Designing a minibinder for 60S ribosomal protein L27

The target is 60S ribosomal protein L27 from Bilateria.

Target sequence: GKVHENRGKVVLVLNIDDGTSDRPYSHALVAGIDRYPRKVTAAMGKKKIAKRSKIKSFVKVYNYNHLMPTRYSVDIPLDKTVVNKDVFRDPALKRKARREAKVKFEERYKTGKNKWFFQKLRF

Starting binder: SRREDRRHERRITRDLSRLANRLNREVDPMNIAALRRAIRTLRRARRAASREIKRLGLSKRFYDRIMGRFEENIQIYQDQIAELQ

The predicted pose of the binder on its target:
């Protein structure tokens, strides 16, 4: 899917719903990263690599006008039956949606693909 | 004291995290000149952090951790520049 930016964080746009007559702006379902993984090297032990590769994800709905398009796309398939707009009605479903995004982002990070999506400065 | 040291460590880490967040927001990853300016900013901050940590007498373990994180962060932008060239 297409990658957009909001306030310095990149997000993967999963779905865009058109506005209604009452709210005439598009809404974007997105998945993104709250806590970014740290750099790993081949010299690191397996335990250190695993700790540094953990990602904390989020799912949110944004007003599409608040997102800035980027030139980047990533093909990270999230299960639409798990990650959809209906999850925001139920905290348990939202937690499952965040976990689906976390699992898929961590899988992609470990392949080394789409490095720029996973890179932010962190102290 | 140990309590005082931990207070300073939290403050230094917080200040550096605010810098990182600003750079993450402002730096265009496709603009080599902006990336180079950000690296210079990080190097200046590294020197200042090194002086502050030494002045406060904080542990070598904390010093090494902060310097290592600077190195990792600088490497992110250096790798991005290399990708664009």
């Amino acid at each position: 899917g297409k990658v957009h930016e909001n306030r310095g964080k990149v997000v993967l746009v999963l779905n865009i719903d058109d506005g209604t007559s009452d709210r005439p702006y598009s809404h974007a379902l997105v998945a993104g990263i709250d806590r970014y993984p740290r750099k790993v090297t081949a010299a690191m032990g397996k335990k250190k690599i695993a700790k540094r590769s953990k990602i904390k994800s989020f799912v949110k709905v944004y007003n599409y006008n608040h997102l800035m398009p980027t030139r980047y796309s990533v093909d990270i398939p999230l299960d639409k039956t798990v990650v959809n707009k209906d999850v925001f009605r139920d905290p348990a479903l939202k937690r499952k949606a965040r976990r689906e995004a976390k699992v898929k982002f961590e899988e992609r990070y470990k392949t080394g693909k789409n490095k720029w999506f996973f890179q932010k400065l962190r102290f | 004291s140990r309590r005082e040291d931990r207070r300073h460590e939290r403050r230094i880490t917080r200040d550096l995290s605010r810098l990182a967040n600003r750079l993450n927001r402002e730096v265009d990853p496709m603009n080599i000149a902006a990336l180079r300016r950000a690296i210079r900013t990080l190097r200046r901050a590294r020197r200042a952090a090194s002086r502050e940590i030494k002045r406060l007498g904080l542990s070598k373990r904390f010093y090494d951790r902060i310097m290592g994180r600077f190195e990792e962060n600088i490497q992110i932008y250096q790798d991005q520049i290399a990708e664009l060239q």

All structures and outcomes here are computed predictions, and none has been confirmed by experiment.

Should I expect A20V to boost binding?

Result: No, expect a large decline. Ala20, in the binder's first helix, rests against the target's Leu121 and Phe123. With valine, no reliable bound structure emerges, perhaps because the branched side chain crowds a tight spot.

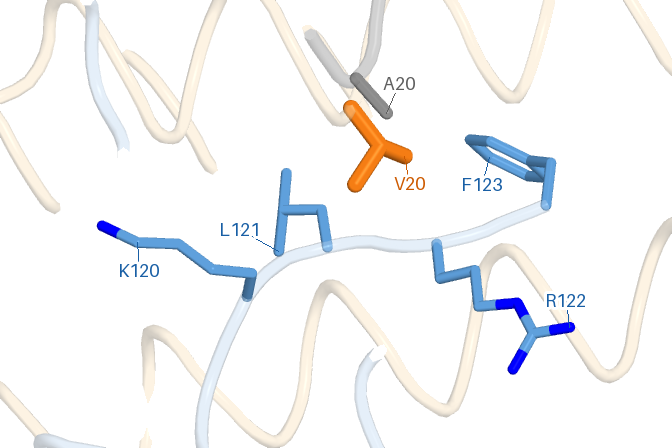
A20V overlaid on the earlier pose near target Lys120 to Phe123, with the old side chain gray, the new one orange and target residues blue. Dashes in these pictures mark polar contacts in a single prediction; the text counts only contacts that most of the models share.

Is the I66V variant predicted to bind more tightly than the best design so far?

Result: No, predicted binding is essentially unchanged. Isoleucine and valine at this site in the binder's third helix both only graze the target's Phe123, so the missing methyl group probably contributes little.

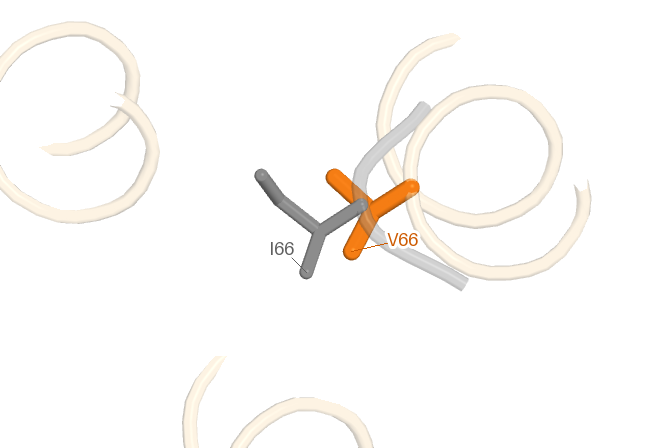
I66V, with no target residue close enough to be drawn.

Identify the predicted impact of R69I on binding strength.

Result: Predicted strength is about the same. Isoleucine keeps the contact that the binder's Arg69 makes with the target's Phe123 and removes a positive charge near the target's Arg38. Relieving that possible repulsion brings no evident benefit.

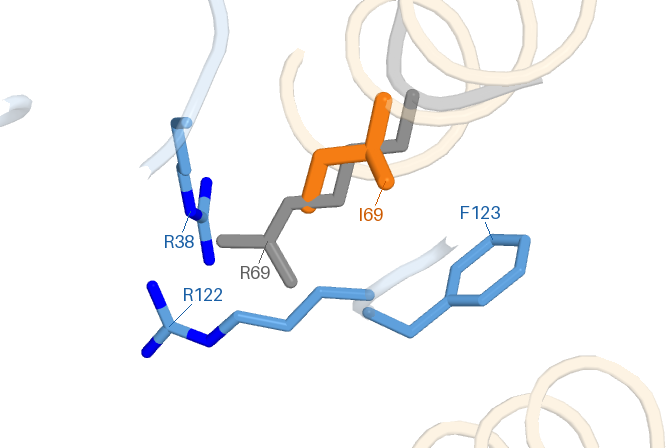
R69I beside target Arg38, Arg122 and Phe123.

Should I expect A20M to boost binding?

Result: No, expect a steep decline. Methionine, like valine, leaves the binder without a credible pose. In this arrangement, the space against the target's Leu121 and Phe123 seems too small for either.

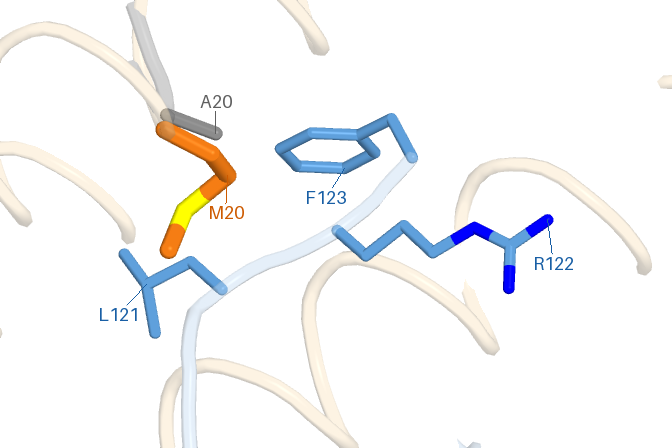
A20M overlaid on the earlier pose near target Leu121, Arg122 and Phe123.

Is the S17T variant expected to bind more tightly than the best design so far?

Result: No, expect similar binding. Ser17 in the binder's first helix just brushes the target's Phe123, and the slightly larger threonine does the same.

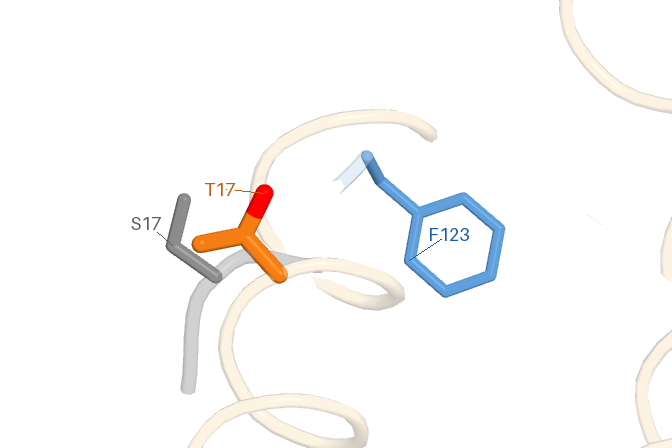
S17T beside target Phe123.

Identify the predicted impact of N24G on binding strength.

Result: Predicted strength is essentially unaffected. The binder's Asn24 touches the target's Lys120 and Leu121 and hydrogen bonds to the Leu121 backbone. Glycine makes no lasting contact, and the salt bridge from binder Asp79 to target Lys39 also disappears. These interactions appear dispensable here.

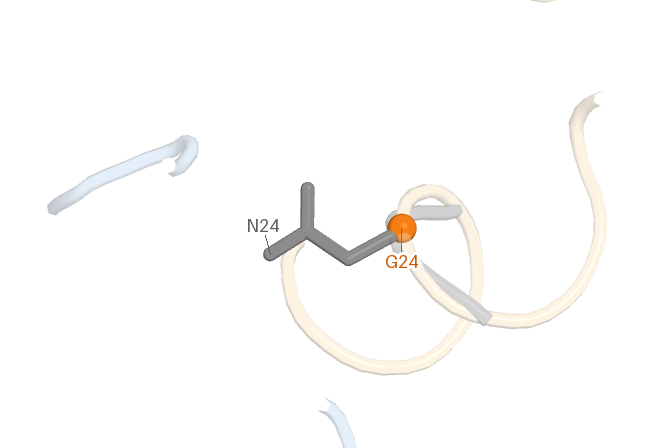
N24G with the old binder overlaid on the new pose and no target residue close enough to be drawn.

Should I expect Q75R to boost binding?

Result: No, expect little change. Gln75 in the binder's third helix hardly reaches the target's Lys39, and arginine finds no stable partner, so the site seems peripheral.

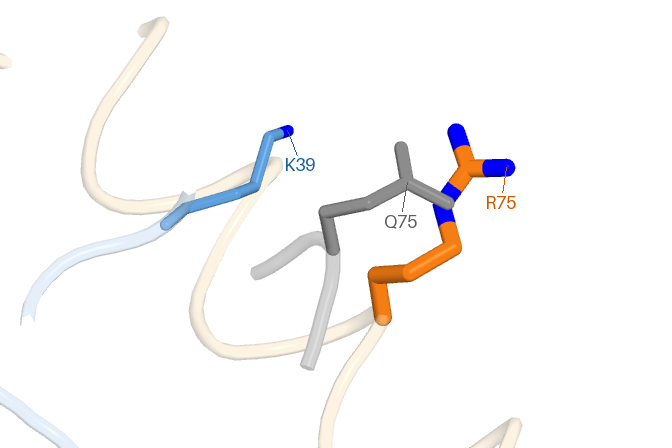
Q75R near target Lys39.

Is the S17W variant predicted to bind more tightly than the best design so far?

Result: No, predicted binding is far weaker. Serine's light touch on the target's Phe123 gives way to no dependable pose at all. A site that accepts threonine probably lacks room for tryptophan's double ring.

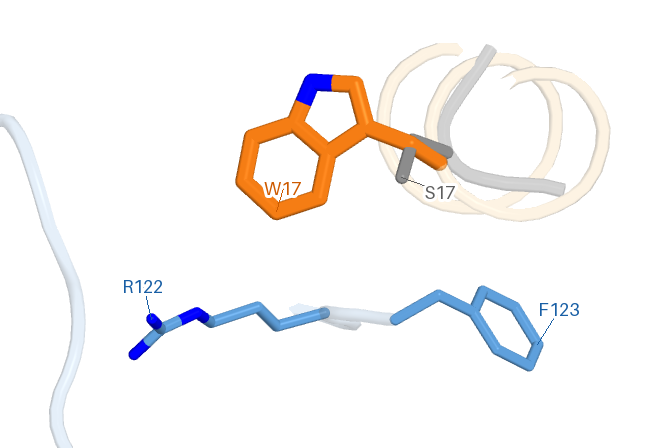
S17W overlaid on the earlier pose near target Arg122 and Phe123.

Identify the predicted impact of N24Y on binding strength.

Result: Predicted strength increases, and this variant becomes the best design so far. Tyrosine gives up asparagine's hydrogen bond but reaches the target's Val10, Thr70 and Trp116 as well as Leu121, a largely nonpolar patch that should suit an aromatic ring.

The binder also shifts. Its Arg25 now forms a salt bridge with target Glu5 and touches Met68, its Val27 meets target Trp116, and its Ala20 and Leu23 leave target Leu121.

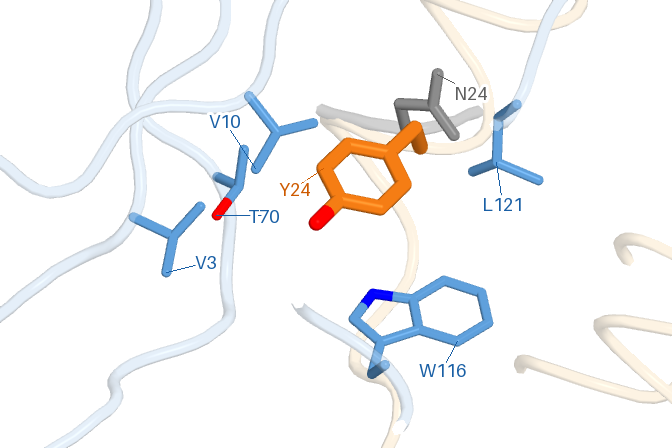
N24Y among target Val3, Val10, Thr70, Trp116 and Leu121, with the old binder overlaid on the new pose.

Should I expect D79W to boost binding?

Result: No, expect no real change. In the binder's third helix, tryptophan trades aspartate's salt bridge with the target's Lys39 for packing against that lysine. The charge pair again looks optional.

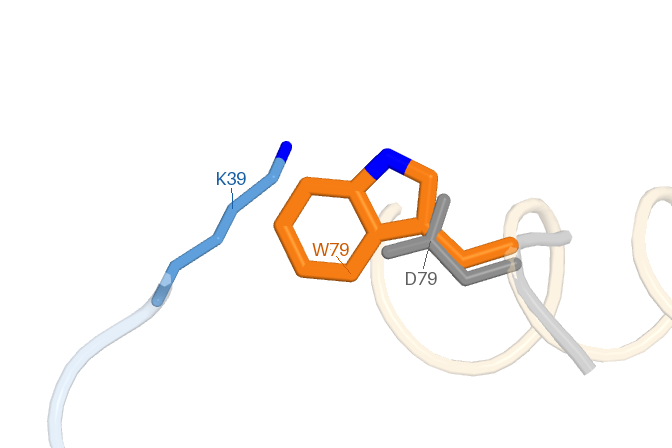
D79W beside target Lys39.

Is the variant with both R25K and R69Q predicted to bind more tightly than the best design so far?

Result: No, predicted binding is much weaker. The binder's Lys25 still touches the target's Glu5 but loses the salt bridge and the contact with target Met68. The binder's Gln69 stays against target Phe123. The contacts point toward position 25, but neither substitution is tested alone.

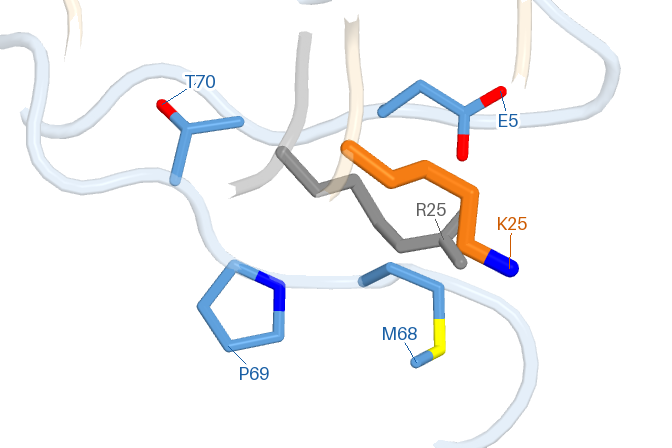
R25K near target Glu5, Met68, Pro69 and Thr70.

Identify the predicted impact of S17F on binding strength.

Result: Predicted strength falls sharply. As with tryptophan, swapping the serine near the target's Phe123 for a bulky ring yields no convincing pose. The site apparently remains cramped after the shift.

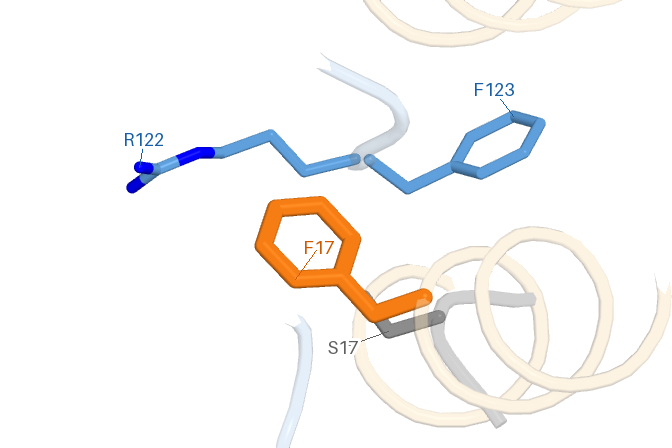
S17F overlaid on the earlier pose near target Arg122 and Phe123.

Should I expect E26Y to boost binding?

Result: No, expect much the same binding. The backbone of the binder's Glu26 hydrogen bonds to the target's Arg71, whereas tyrosine only skims that residue. The bond seems to matter little.

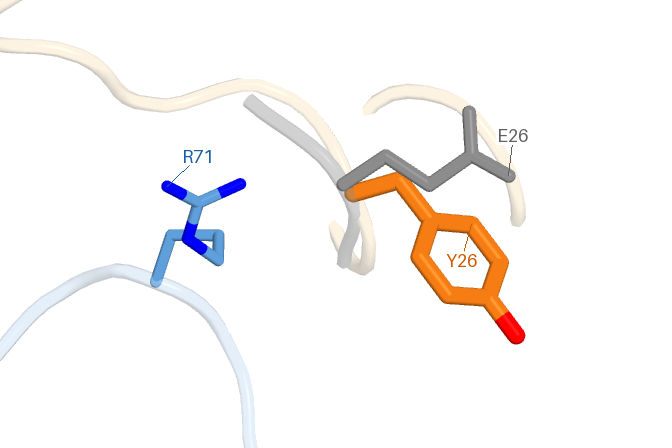
E26Y beside target Arg71.

Is the Y77N variant expected to bind more tightly than the best design so far?

Result: No, predicted binding is essentially unchanged. The binder's Tyr77 lies against the target's Trp116, which the smaller asparagine scarcely reaches. New contacts with Trp116 from the binder's Leu35 and Tyr24 may compensate.

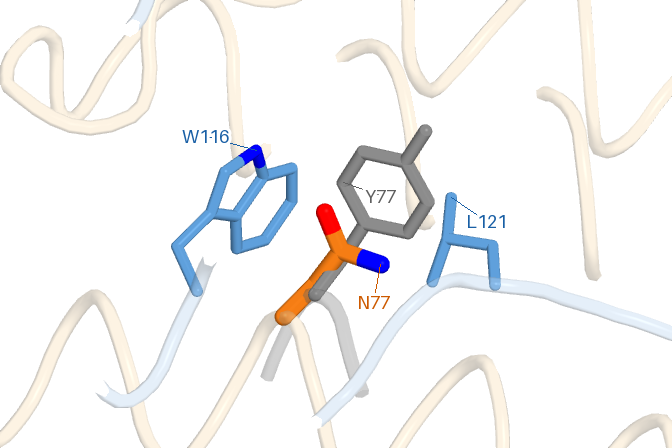
Y77N near target Trp116 and Leu121.

Identify the predicted impact of D28Y on binding strength.

Result: Predicted strength drops greatly. Asp28, in a binder loop, touches the target's Arg71. Tyrosine instead settles on target Glu5, Val10 and Thr70. The pose shifts, and the binder's Tyr24 loses target Val10, Thr70 and Trp116, suggesting that the two rings compete for one patch.

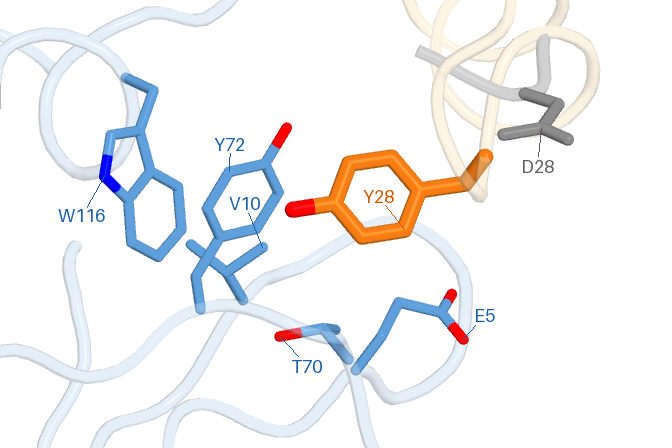
D28Y near target Glu5, Val10, Thr70, Tyr72 and Trp116, with the old binder overlaid on the new pose.

Should I expect R25F to boost binding?

Result: No, expect a decline. Phenylalanine touches the target's Glu5, Gly8, Val10 and Thr70, but cannot form arginine's salt bridge and loses target Met68. The binder's Tyr24 also leaves Val10 and Thr70. Both the missing charge pair and this displacement may contribute.

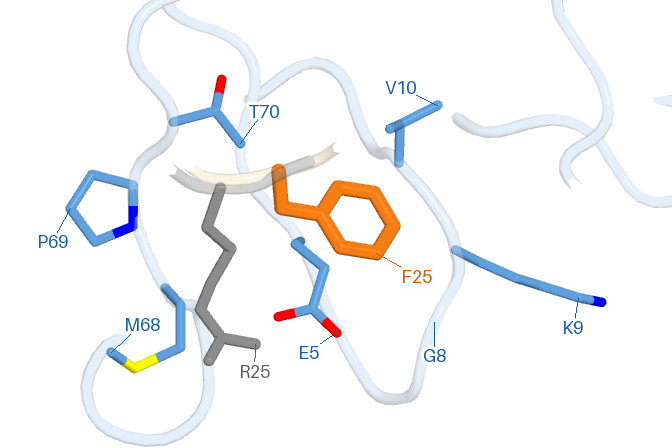
R25F near target Glu5, Gly8, Val10, Met68 and Thr70.

Is the N21R variant predicted to bind more tightly than the best design so far?

Result: Yes, it is predicted to bind more tightly and is carried forward. Asn21 in the binder's first helix touches only the target's Glu5. The longer, positively charged arginine forms a salt bridge with Glu5 and extends to target Arg7 and Gly8, which plausibly explains the gain. The binder's Tyr24 also gains a hydrogen bond to the backbone of target Trp116.

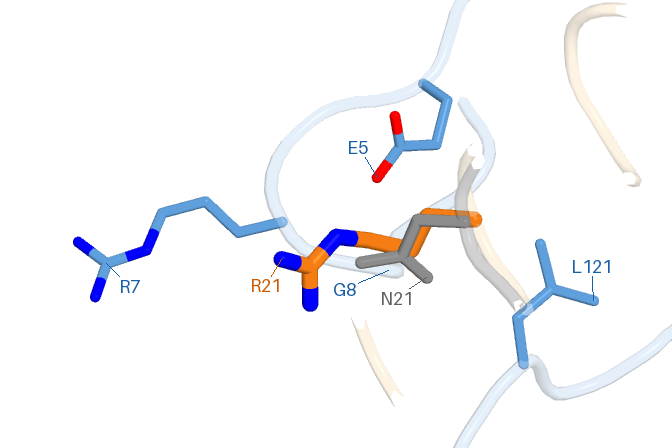
N21R beside target Glu5, Arg7, Gly8 and Leu121.

Identify the predicted impact of A20M together with E26Q on binding strength.

Result: Predicted strength increases, and both substitutions are kept. The binder's Met20 lies against the target's Phe123, as alanine did, while Gln26 turns a faint contact with target Arg71 into a hydrogen bond through its own backbone. The binder's Arg21 and Tyr24 now also reach Phe123, although Arg21 loses its salt bridge and Tyr24 its hydrogen bond.

Neither substitution can be credited alone. Methionine may fit this time because the earlier shift moved position 20 away from target Leu121.

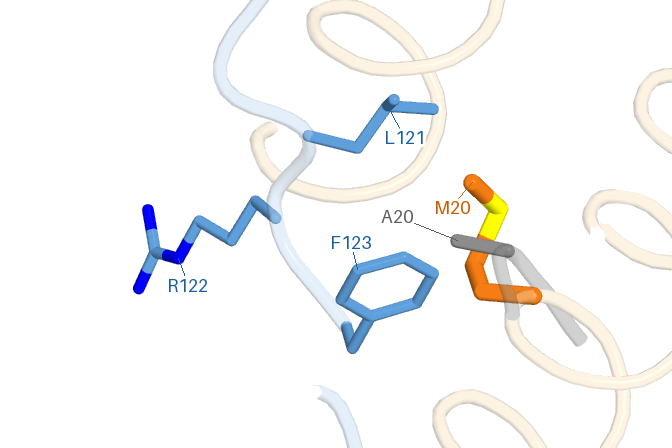
A20M beside target Leu121, Arg122 and Phe123.

This last variant is the best overall. It carries A20M, N21R, N24Y and E26Q, has a confidently modelled interface and is predicted to bind far better than the starting design.

Final binder: SRREDRRHERRITRDLSRLMRRLYRQVDPMNIAALRRAIRTLRRARRAASREIKRLGLSKRFYDRIMGRFEENIQIYQDQIAELQ

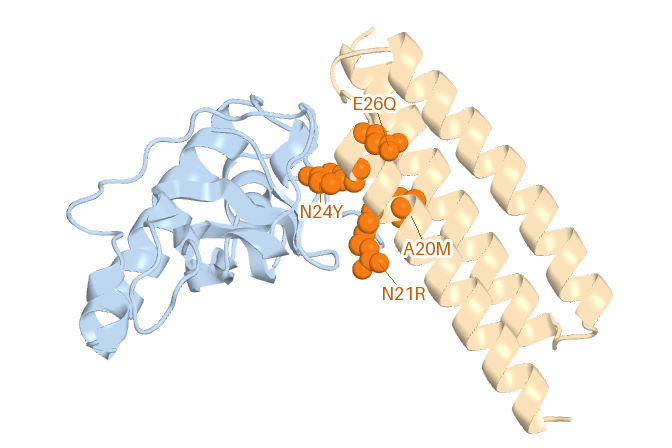
The final complex, with the target pale blue, the binder pale orange and side chains that differ from the start as orange spheres.

The predictions favor an interface centered on the binder's first helix. Position 24 does best with tyrosine, whose ring spans the target's Val10, Thr70, Trp116, Leu121 and Phe123. Arginines at binder positions 21 and 25 suit the area around target Glu5, with Arg25 holding the salt bridge in the final model. Methionine at 20, against target Phe123, is favored only in the later design, alongside glutamine at 26.

The binder's third helix adds contacts with the target's Lys39, Lys115, Trp116 and C-terminal residues, but single substitutions at binder positions 66, 69, 75, 77 and 79 make little predicted difference. The predictions argue against bulky rings at 17, against enlarging residue 20 in the starting pose, against replacing Arg25, and against aromatic residues at 25 or 28 that displace Tyr24 from its patch.